Refining a nanobody against the copper chaperone PCu(A)C

The target is PCu(A)C, a bacterial copper chaperone. The site spans several strands, neighbouring loops, a short helical stretch and the C-terminal tail.

Target sequence: MATTSDQIQFIGPYAGQKNPGANSSAAFALVTNGGDEAINIIGWSSPTVPMVMPMYFGLDQNEVWSMIDVPSRIVNVSPGVPTLFAPGYLHIMLMNLQSELPESFDLVFTIKTESGTTFDKTVTFETVEWNHLIRQSVPSKPVL

Starting nanobody: EVQLVESGGGLVQAGGSLRLSCVASGIRIEFLQLAWYRQPPGNERDWVATIEGDNTGYADSVKGRFTVSRDNAKNTLYLQMNSLEPEDTATYYCWDGFIQIWGQGTLVTVSS

Predicted starting complex, target first:
């Protein structure tokens, strides 16, 4: 049986409000796959955000953090293994913003199952003011 | 460990200039959304300037006097502050919006 849209859940979807002087922001969620097969998120779009794509922070060969394009913009989500989109880690870039984000807005994910079924999943993200809590350092490696 | 460290603060007379630096360690700044904020004594942190790719933005109170820039090879963010006024007195912080971390701050005091 192919994994269905209802078996893929985005938990706690939110985005940071666009900072002054910036043209982009980022969106986050915990993605779970309750189905029997892995899926790939292969498309990233929005009716309101001009450009949407996945990126992550990874270590280069000099052990320096860098913000990196996700290869082919494909994110795999395995059954029973949560995939976390979080600040300083895997995240959803919201680009070419000309104004503040609405209080809530939709992102559309094109999902392809291993068995070959393709469907779109629309998820409503809530816009929040990003947190001013002081973080003065983070580990050199991602913390899950 | 990923950190941002500001330097270059100090005491300067009104009308003077100062250049602040923010050196990043453990992270490449090239693709980040970087900003300067300042916190006047007894007040909240206020946005000063942002740089993201080729785009820059400035608070109205500093336009024409302050210039934000970066040197990717030195992994350093800069704030050039000219025509300083006593109202510019504050602790200046650099900040990254995608990792959401702050530097420790550098104090700028502008005397009349």
């Amino acid at each position: 049986m192919a994994t269905t849209s209802d078996q893929i859940q985005f938990i706690g979807p939110y985005a940071g409000q666009k900072n002054p002087g910036a043209n982009s922001s980022a969106a986050f969620a915990l993605v779970t796959n309750g189905g029997d097969e892995a899926i790939n998120i292969i498309g990233w779009s929005s009716p309101t955000v001009p450009m949407v794509m996945p990126m992550y922070f990874g270590l280069d060969q000099n052990e320096v953090w860098s913000m990196i394009d996700v290869p082919s913009r494909i994110v795999n989500v395995s059954p029973g293994v949560p995939t976390l989109f979080a600040p300083g880690y895997l995240h959803i870039m919201l680009m070419n913003l000309q104004s503040e984000l609405p209080e809530s807005f939709d992102l559309v994910f094109t999902i392809k199952t291993e068995s070959g079924t393709t469907f779109d999943k629309t998820v409503t993200f809530e816009t929040v003011e990003w947190n001013h809590l002081i973080r003065q350092s983070v580990p050199s490696k991602p913390v899950l | 460990e990923v950190q941002l460290v500001e330097s270059g603060g100090g005491l300067v007379q009104a009308g003077g200039s100062l250049r602040l630096s923010c050196v990043a360690s453990g992270i490449r700044i090239e693709f980040l959304q970087l900003a300067w904020y300042r916190q006047p004594p007894g007040n909240e942190r206020d946005w000063v300037a942002t740089i993201e790719g080729d785009n820059t933005g400035y608070a109205d109170s500093v336009k024409g006097r302050f210039t934000v820039s970066r040197d990717n090879a030195k992994n350093t963010l800069y704030l050039q502050m000219n025509s300083l006024e006593p109202e510019d007195t504050a602790t200046y912080y650099c900040w990254d919006g995608f990792i959401q971390i702050w530097g420790q701050g550098t104090l700028v005091t502008v005397s009349s």

All structures and binding outcomes here come from a predictive model, and none has been measured experimentally. Residues are numbered sequentially along each chain, without an antibody numbering scheme.

Initially, the nanobody's CDR1 rests on target Phe57 and Trp65, while CDR2 meets the target stretch from Pro20 to Ser24. CDR3 reaches target Met67, Gly88 and Met93, and framework residues touch the target's Trp130 and tail. Every edit is made in the nanobody, and each variant is built on and compared with the incumbent, the best design so far.

1. Leucine in place of Ile27, in CDR1, is predicted to be tolerated. Both isomers lie against target Phe57 and Trp65, suggesting that these aromatic rings accept either branching pattern. The starting design remains the incumbent.

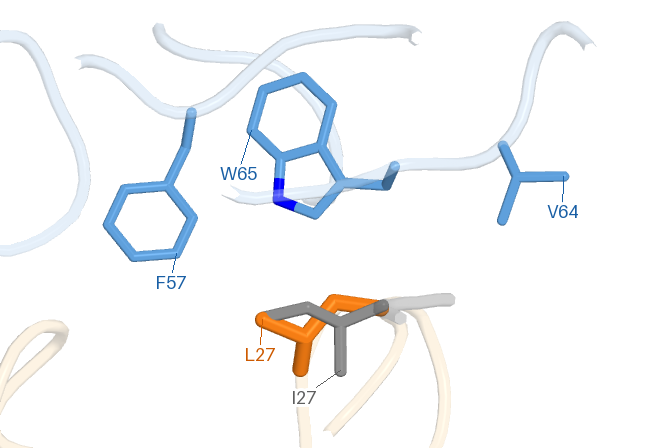
Leucine in place of Ile27, with the old side chain gray, the new one orange, and target Phe57, Val64 and Trp65 blue. Here and below, any dashes link polar atoms that lie close in one sampled model; the text follows the consensus of the predictions, so the two can differ.

2. With isoleucine in place of Thr50, in CDR2, computed binding goes down. Threonine hydrogen-bonds to the backbone of target Pro20. Isoleucine touches target Asn19 and Gly21 but has no hydroxyl to make that bond, a likely reason for the loss.

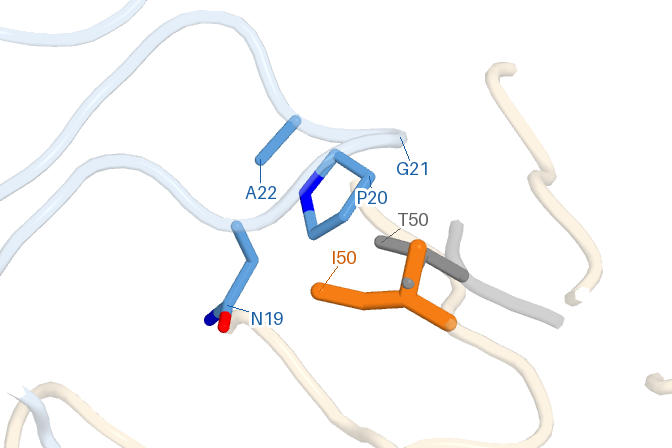
Isoleucine in place of Thr50, beside target Asn19 through Ala22.

3. Asparagine in place of Gly26 and isoleucine in place of Arg28, both in CDR1, leave predicted affinity about level. The salt bridge from Arg28 to target Asp60 disappears, but Ile28 keeps the packing against target Val64 and Ser66. Asn26 adds a backbone hydrogen bond to target Trp65, possibly compensating. Neither edit is kept.

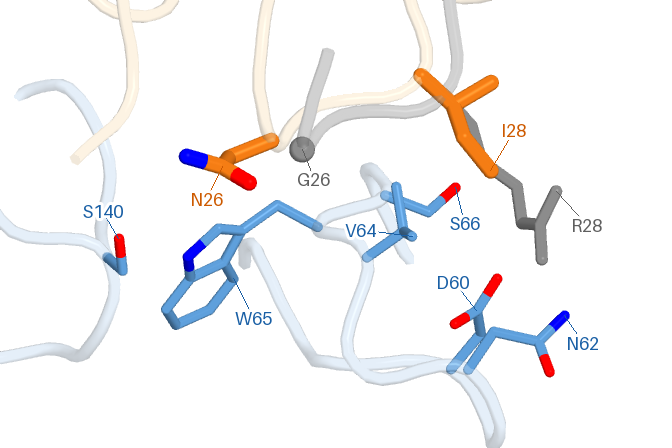
Asparagine in place of Gly26 and isoleucine in place of Arg28, near target Asp60, Val64, Trp65 and Ser66.

4. Methionine in place of Ile27, with arginine in place of Ile99 in CDR3, is predicted to stabilize the complex. The flexible methionine retains target Phe57 and Trp65 and also reaches Ser66. Arg99 preserves the packing against target Phe57, Gly88 and Val138, while its backbone gains a hydrogen bond to target Arg135. Either edit could be responsible, and both enter the new incumbent.

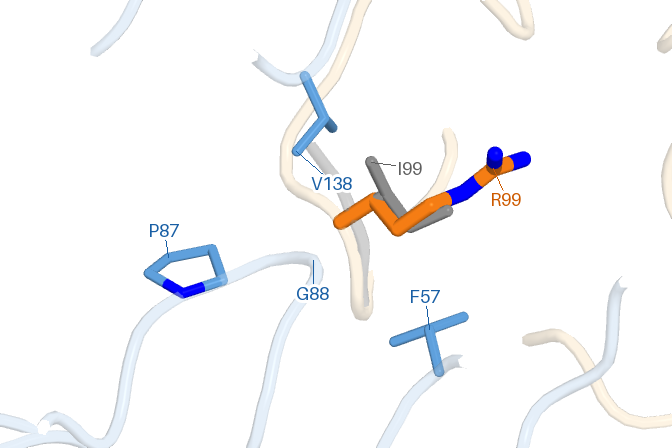
Arginine in place of Ile99, among target Phe57, Pro87, Gly88 and Val138.

5. Leucine in place of Met27 and isoleucine in place of Gly97, in CDR3, make little difference to computed binding. The pose shifts: Leu27 only grazes target Val64 and Trp65, while Ile97 settles against target Trp130. One hydrophobic contact may offset another, and the incumbent stands.

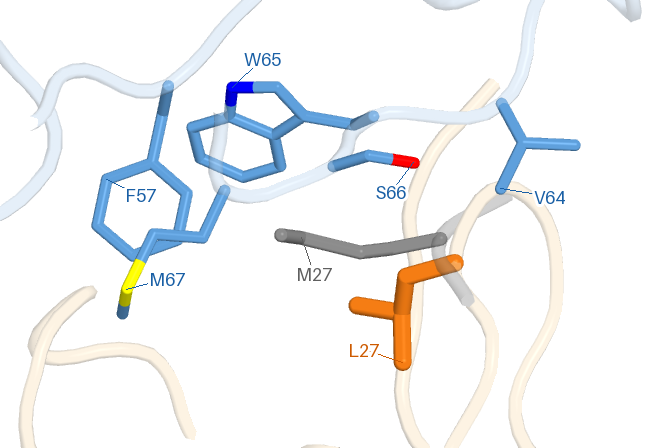
Leucine in place of Met27, near target Phe57, Trp65 and Ser66.

6. With isoleucine in place of Thr50 and aspartate in place of Glu52, both in CDR2, predicted affinity falls sharply. In the incumbent, Thr50 hydrogen-bonds to target Pro20, and Glu52 to target Ser24 and the backbone of Asn23. The shorter aspartate may not reach its partners, but the variant cannot be placed reliably enough to tell.

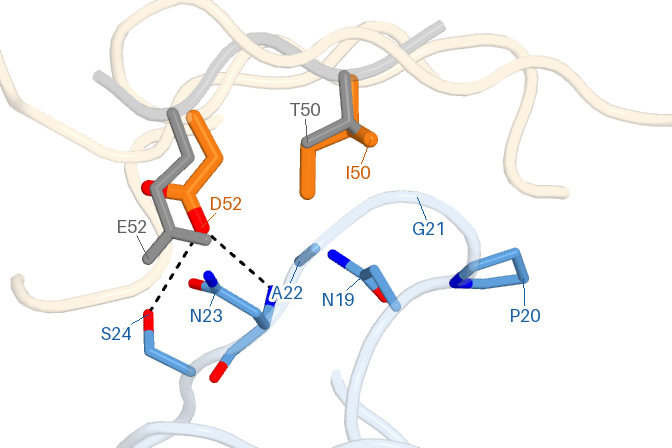
Isoleucine in place of Thr50 and aspartate in place of Glu52, with target Asn19 through Ser24.

7. Lysine in place of Ile101, in CDR3, is predicted to be damaging. Isoleucine lies along target Arg135, Gln136 and Ser137, whereas lysine finds no lasting partner, and the backbone bond from binder Arg99 to target Arg135 is lost too. A flexible, positive side chain probably fits poorly beside that target arginine.

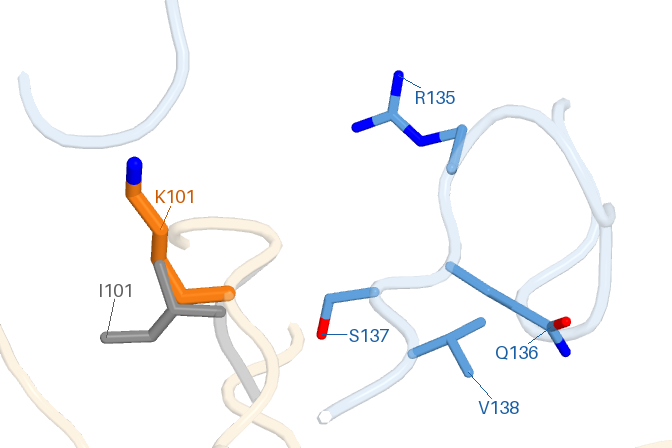
Lysine in place of Ile101, alongside target Arg135 through Val138.

8. Isoleucine in place of Thr50, combined with arginine in place of Glu52, is predicted to destabilize the complex severely. No dependable pose emerges. Removing the hydroxyl and replacing the acid with a long cation plausibly disrupts CDR2's hydrogen bonds to target Pro20, Asn23 and Ser24.

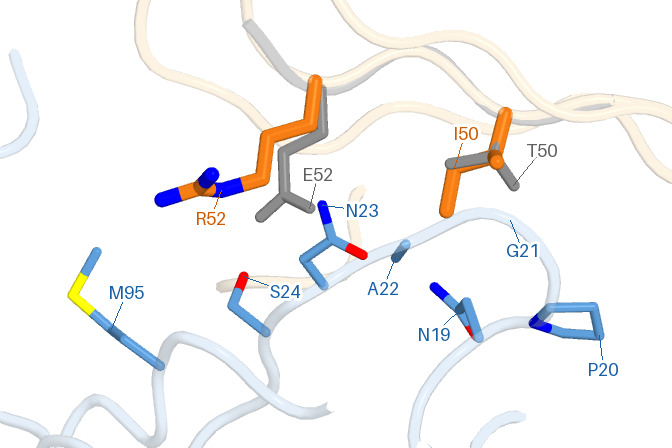
Isoleucine in place of Thr50 and arginine in place of Glu52, overlaid on the incumbent's pose near target Asn19 through Ser24.

9. For lysine in place of Met27 together with lysine in place of Glu52, computed binding goes down steeply. The new contacts are uncertain. One edit puts a charge where methionine met target Phe57 and Trp65, and the other reverses the charge facing target Ser24. Their costs cannot be separated.

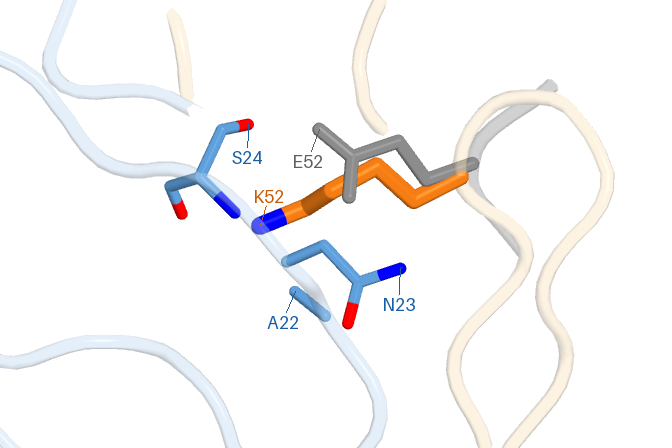
Lysine in place of Glu52, overlaid on the incumbent's pose beside target Ala22, Asn23 and Ser24.

10. Glycine in place of Glu52 is predicted to be highly damaging. This single edit is enough to leave the nanobody without a reliable placement. The carboxylate's hydrogen bonds to target Asn23 and Ser24 therefore appear to anchor CDR2, consistent with the losses in the aspartate, arginine and lysine variants.

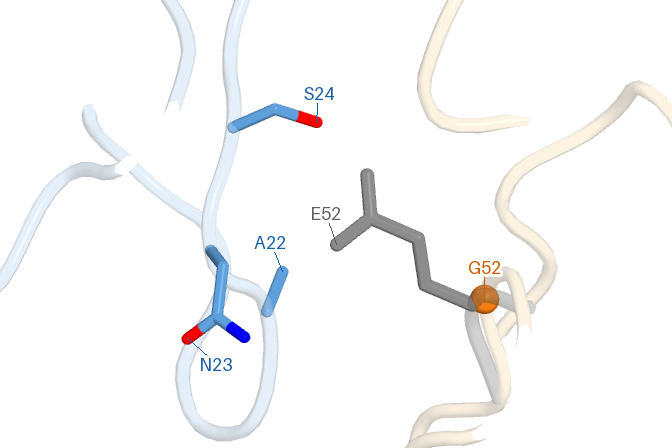
Glycine in place of Glu52, overlaid on the incumbent's pose beside target Ala22, Asn23 and Ser24.

11. With arginine in place of Gly97, predicted affinity falls. Glycine hardly meets the target, whereas arginine hydrogen-bonds to target Asn19, Ser25 and the backbone of Gln17. However, binder Met27 loses target Phe57, Trp65 and Ser66. Accommodating the long side chain seems to cost more elsewhere than it gains locally.

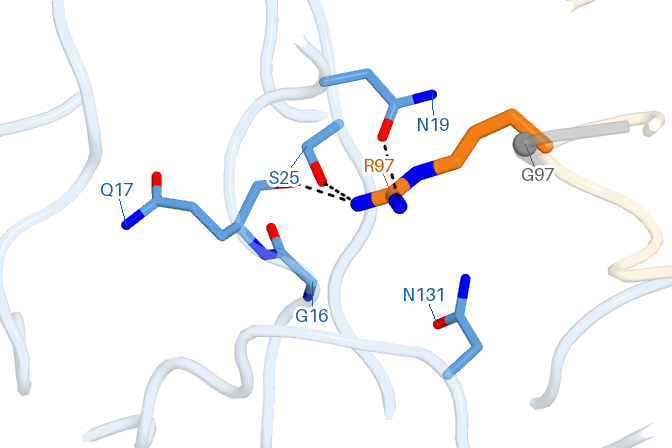
Arginine in place of Gly97, near target Gln17, Asn19 and Ser25.

12. Tyrosine in place of Thr50 is predicted to destabilize the complex greatly. Packing against target Gly21 and Ala22 survives, but the hydrogen bond moves from the backbone of target Pro20 to that of Gly21, and binder Met27 again loses its packing. The bulky ring may force the nanobody to sit differently.

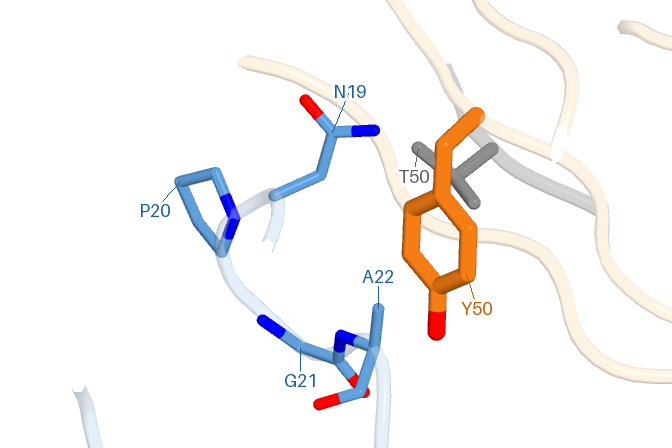
Tyrosine in place of Thr50, beside target Asn19 through Ala22.

13. Tyrosine in place of Gly26 and glutamate in place of Arg99 are predicted to be tolerated, with no clear gain. Tyr26 forms a backbone hydrogen bond with target Trp65. Glu99 keeps target Phe57 and trades contacts with target Arg135 and Val138 for hydrogen bonds to His91 and the Gly88 backbone. A positive charge here thus seems dispensable, at least in this pairing. The incumbent is unchanged.

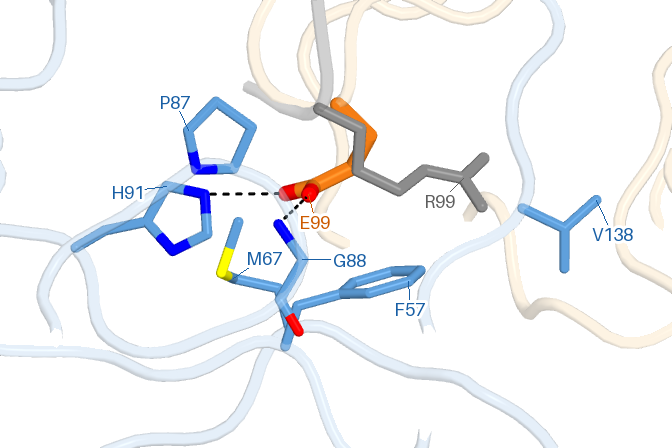
Glutamate in place of Arg99, among target Phe57, Gly88, His91 and Val138.

14. With serine in place of Gln33, in CDR1, computed binding goes up. Glutamine bridges target Asn19 and Ser24, while serine bonds only to Asn19, through both backbone and side chain. Binder Val2 also gains a backbone bond to target Val138, although some packing is lost elsewhere. The smaller polar residue may seat the target loop more comfortably. This variant becomes the incumbent.

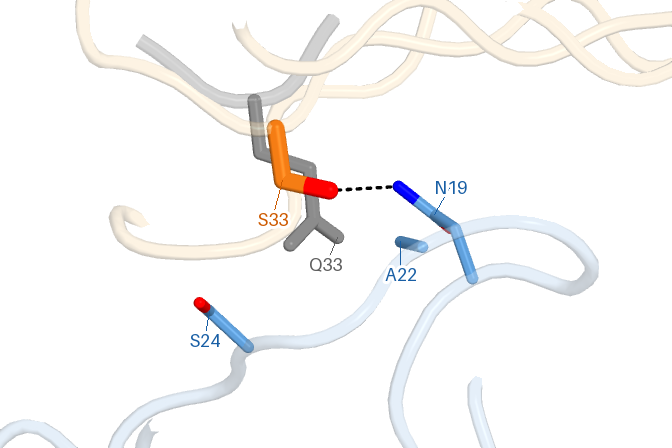
Serine in place of Gln33, with target Asn19, Ala22 and Ser24.

15. Tyrosine in place of Leu34, in CDR1, is predicted to be very damaging. Both residues merely brush target Asn19, so direct contacts do not explain the result. Binder Ser33 and Tyr37 each lose a hydrogen bond to that asparagine, suggesting that the larger ring distorts the nanobody's binding surface.

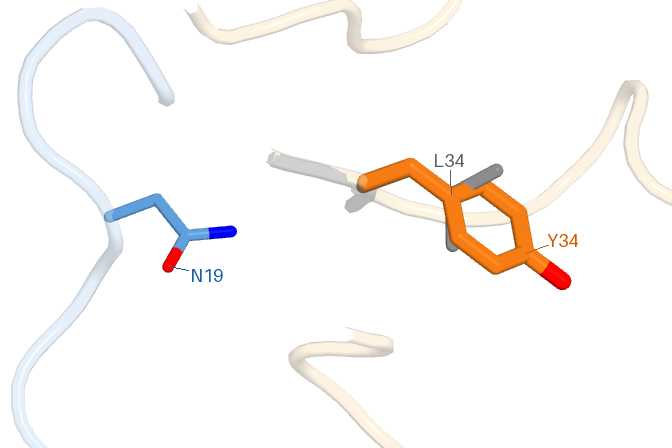
Tyrosine in place of Leu34, near target Asn19.

16. With alanine in place of Gly97, predicted affinity rises. Like glycine, alanine scarcely reaches target Asn19, but binder Arg99 and Ile101 gain packing against target Val138. The methyl group may restrain CDR3 in a favorable shape without arginine's bulk. The edit joins the incumbent.

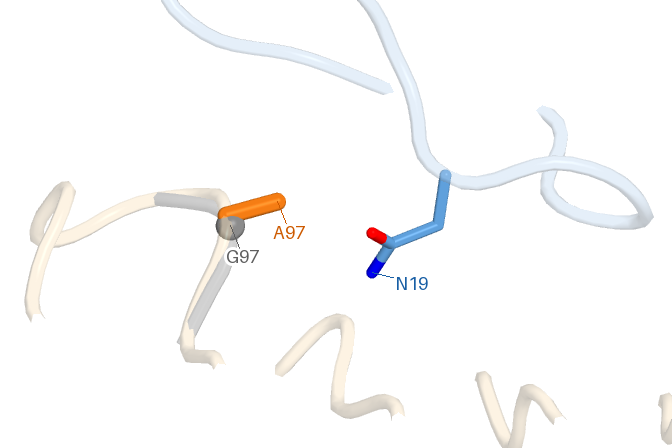
Alanine in place of Gly97, near target Asn19.

17. Tyrosine in place of Phe98 and proline in place of Ile101, both in CDR3, send computed binding far down. Tyr98 retains target Met67 and Met93 and adds a hydrogen bond to target Ser24. Pro101 gives up the packing along target Arg135 through Val138, and binder Glu1 and Val2 lose hydrogen bonds to that tail. This points toward proline, although neither edit is tested alone.

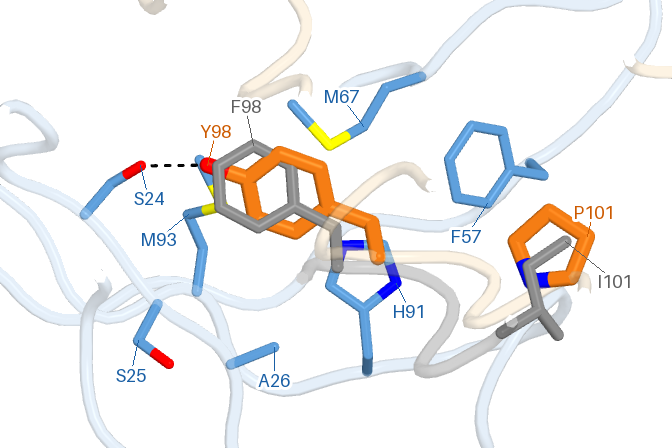
Tyrosine in place of Phe98 and proline in place of Ile101, with target Ser24, Phe57, Met67 and Met93.

The best design overall is variant 16, which carries Met27, Ser33, Ala97 and Arg99. It is predicted to bind far better than the starting nanobody, and its interface is modelled with confidence.

Final sequence: EVQLVESGGGLVQAGGSLRLSCVASGMRIEFLSLAWYRQPPGNERDWVATIEGDNTGYADSVKGRFTVSRDNAKNTLYLQMNSLEPEDTATYYCWDAFRQIWGQGTLVTVSS

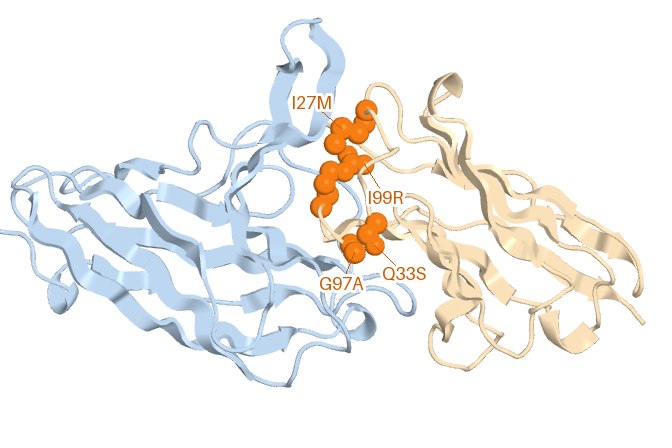
The final complex, with the target pale blue, the binder pale orange and the side chains that differ from the start as orange spheres.

Against the target stretch from Asn19 to Ser24, the predictions favor polar binder side chains of the proper length: glutamate at 52, threonine at 50 and serine at 33. Elsewhere they favor hydrophobic packing, with binder Ile101 along the target's tail and an aliphatic residue or methionine at 27 against target Phe57 and Trp65. Binder Phe98 on target Met67 and Met93, and Trp102 on target Trp130, also carry the modelled interface, though no variant isolates their roles.

Binder positions 26, 28 and 99 appear more permissive, judging from paired edits, and a small alanine fares best at 97. The predictions argue against replacing Glu52, placing isoleucine or tyrosine at 50, enlarging Leu34 to tyrosine, introducing arginine at 97, or giving up the tail packing at 101.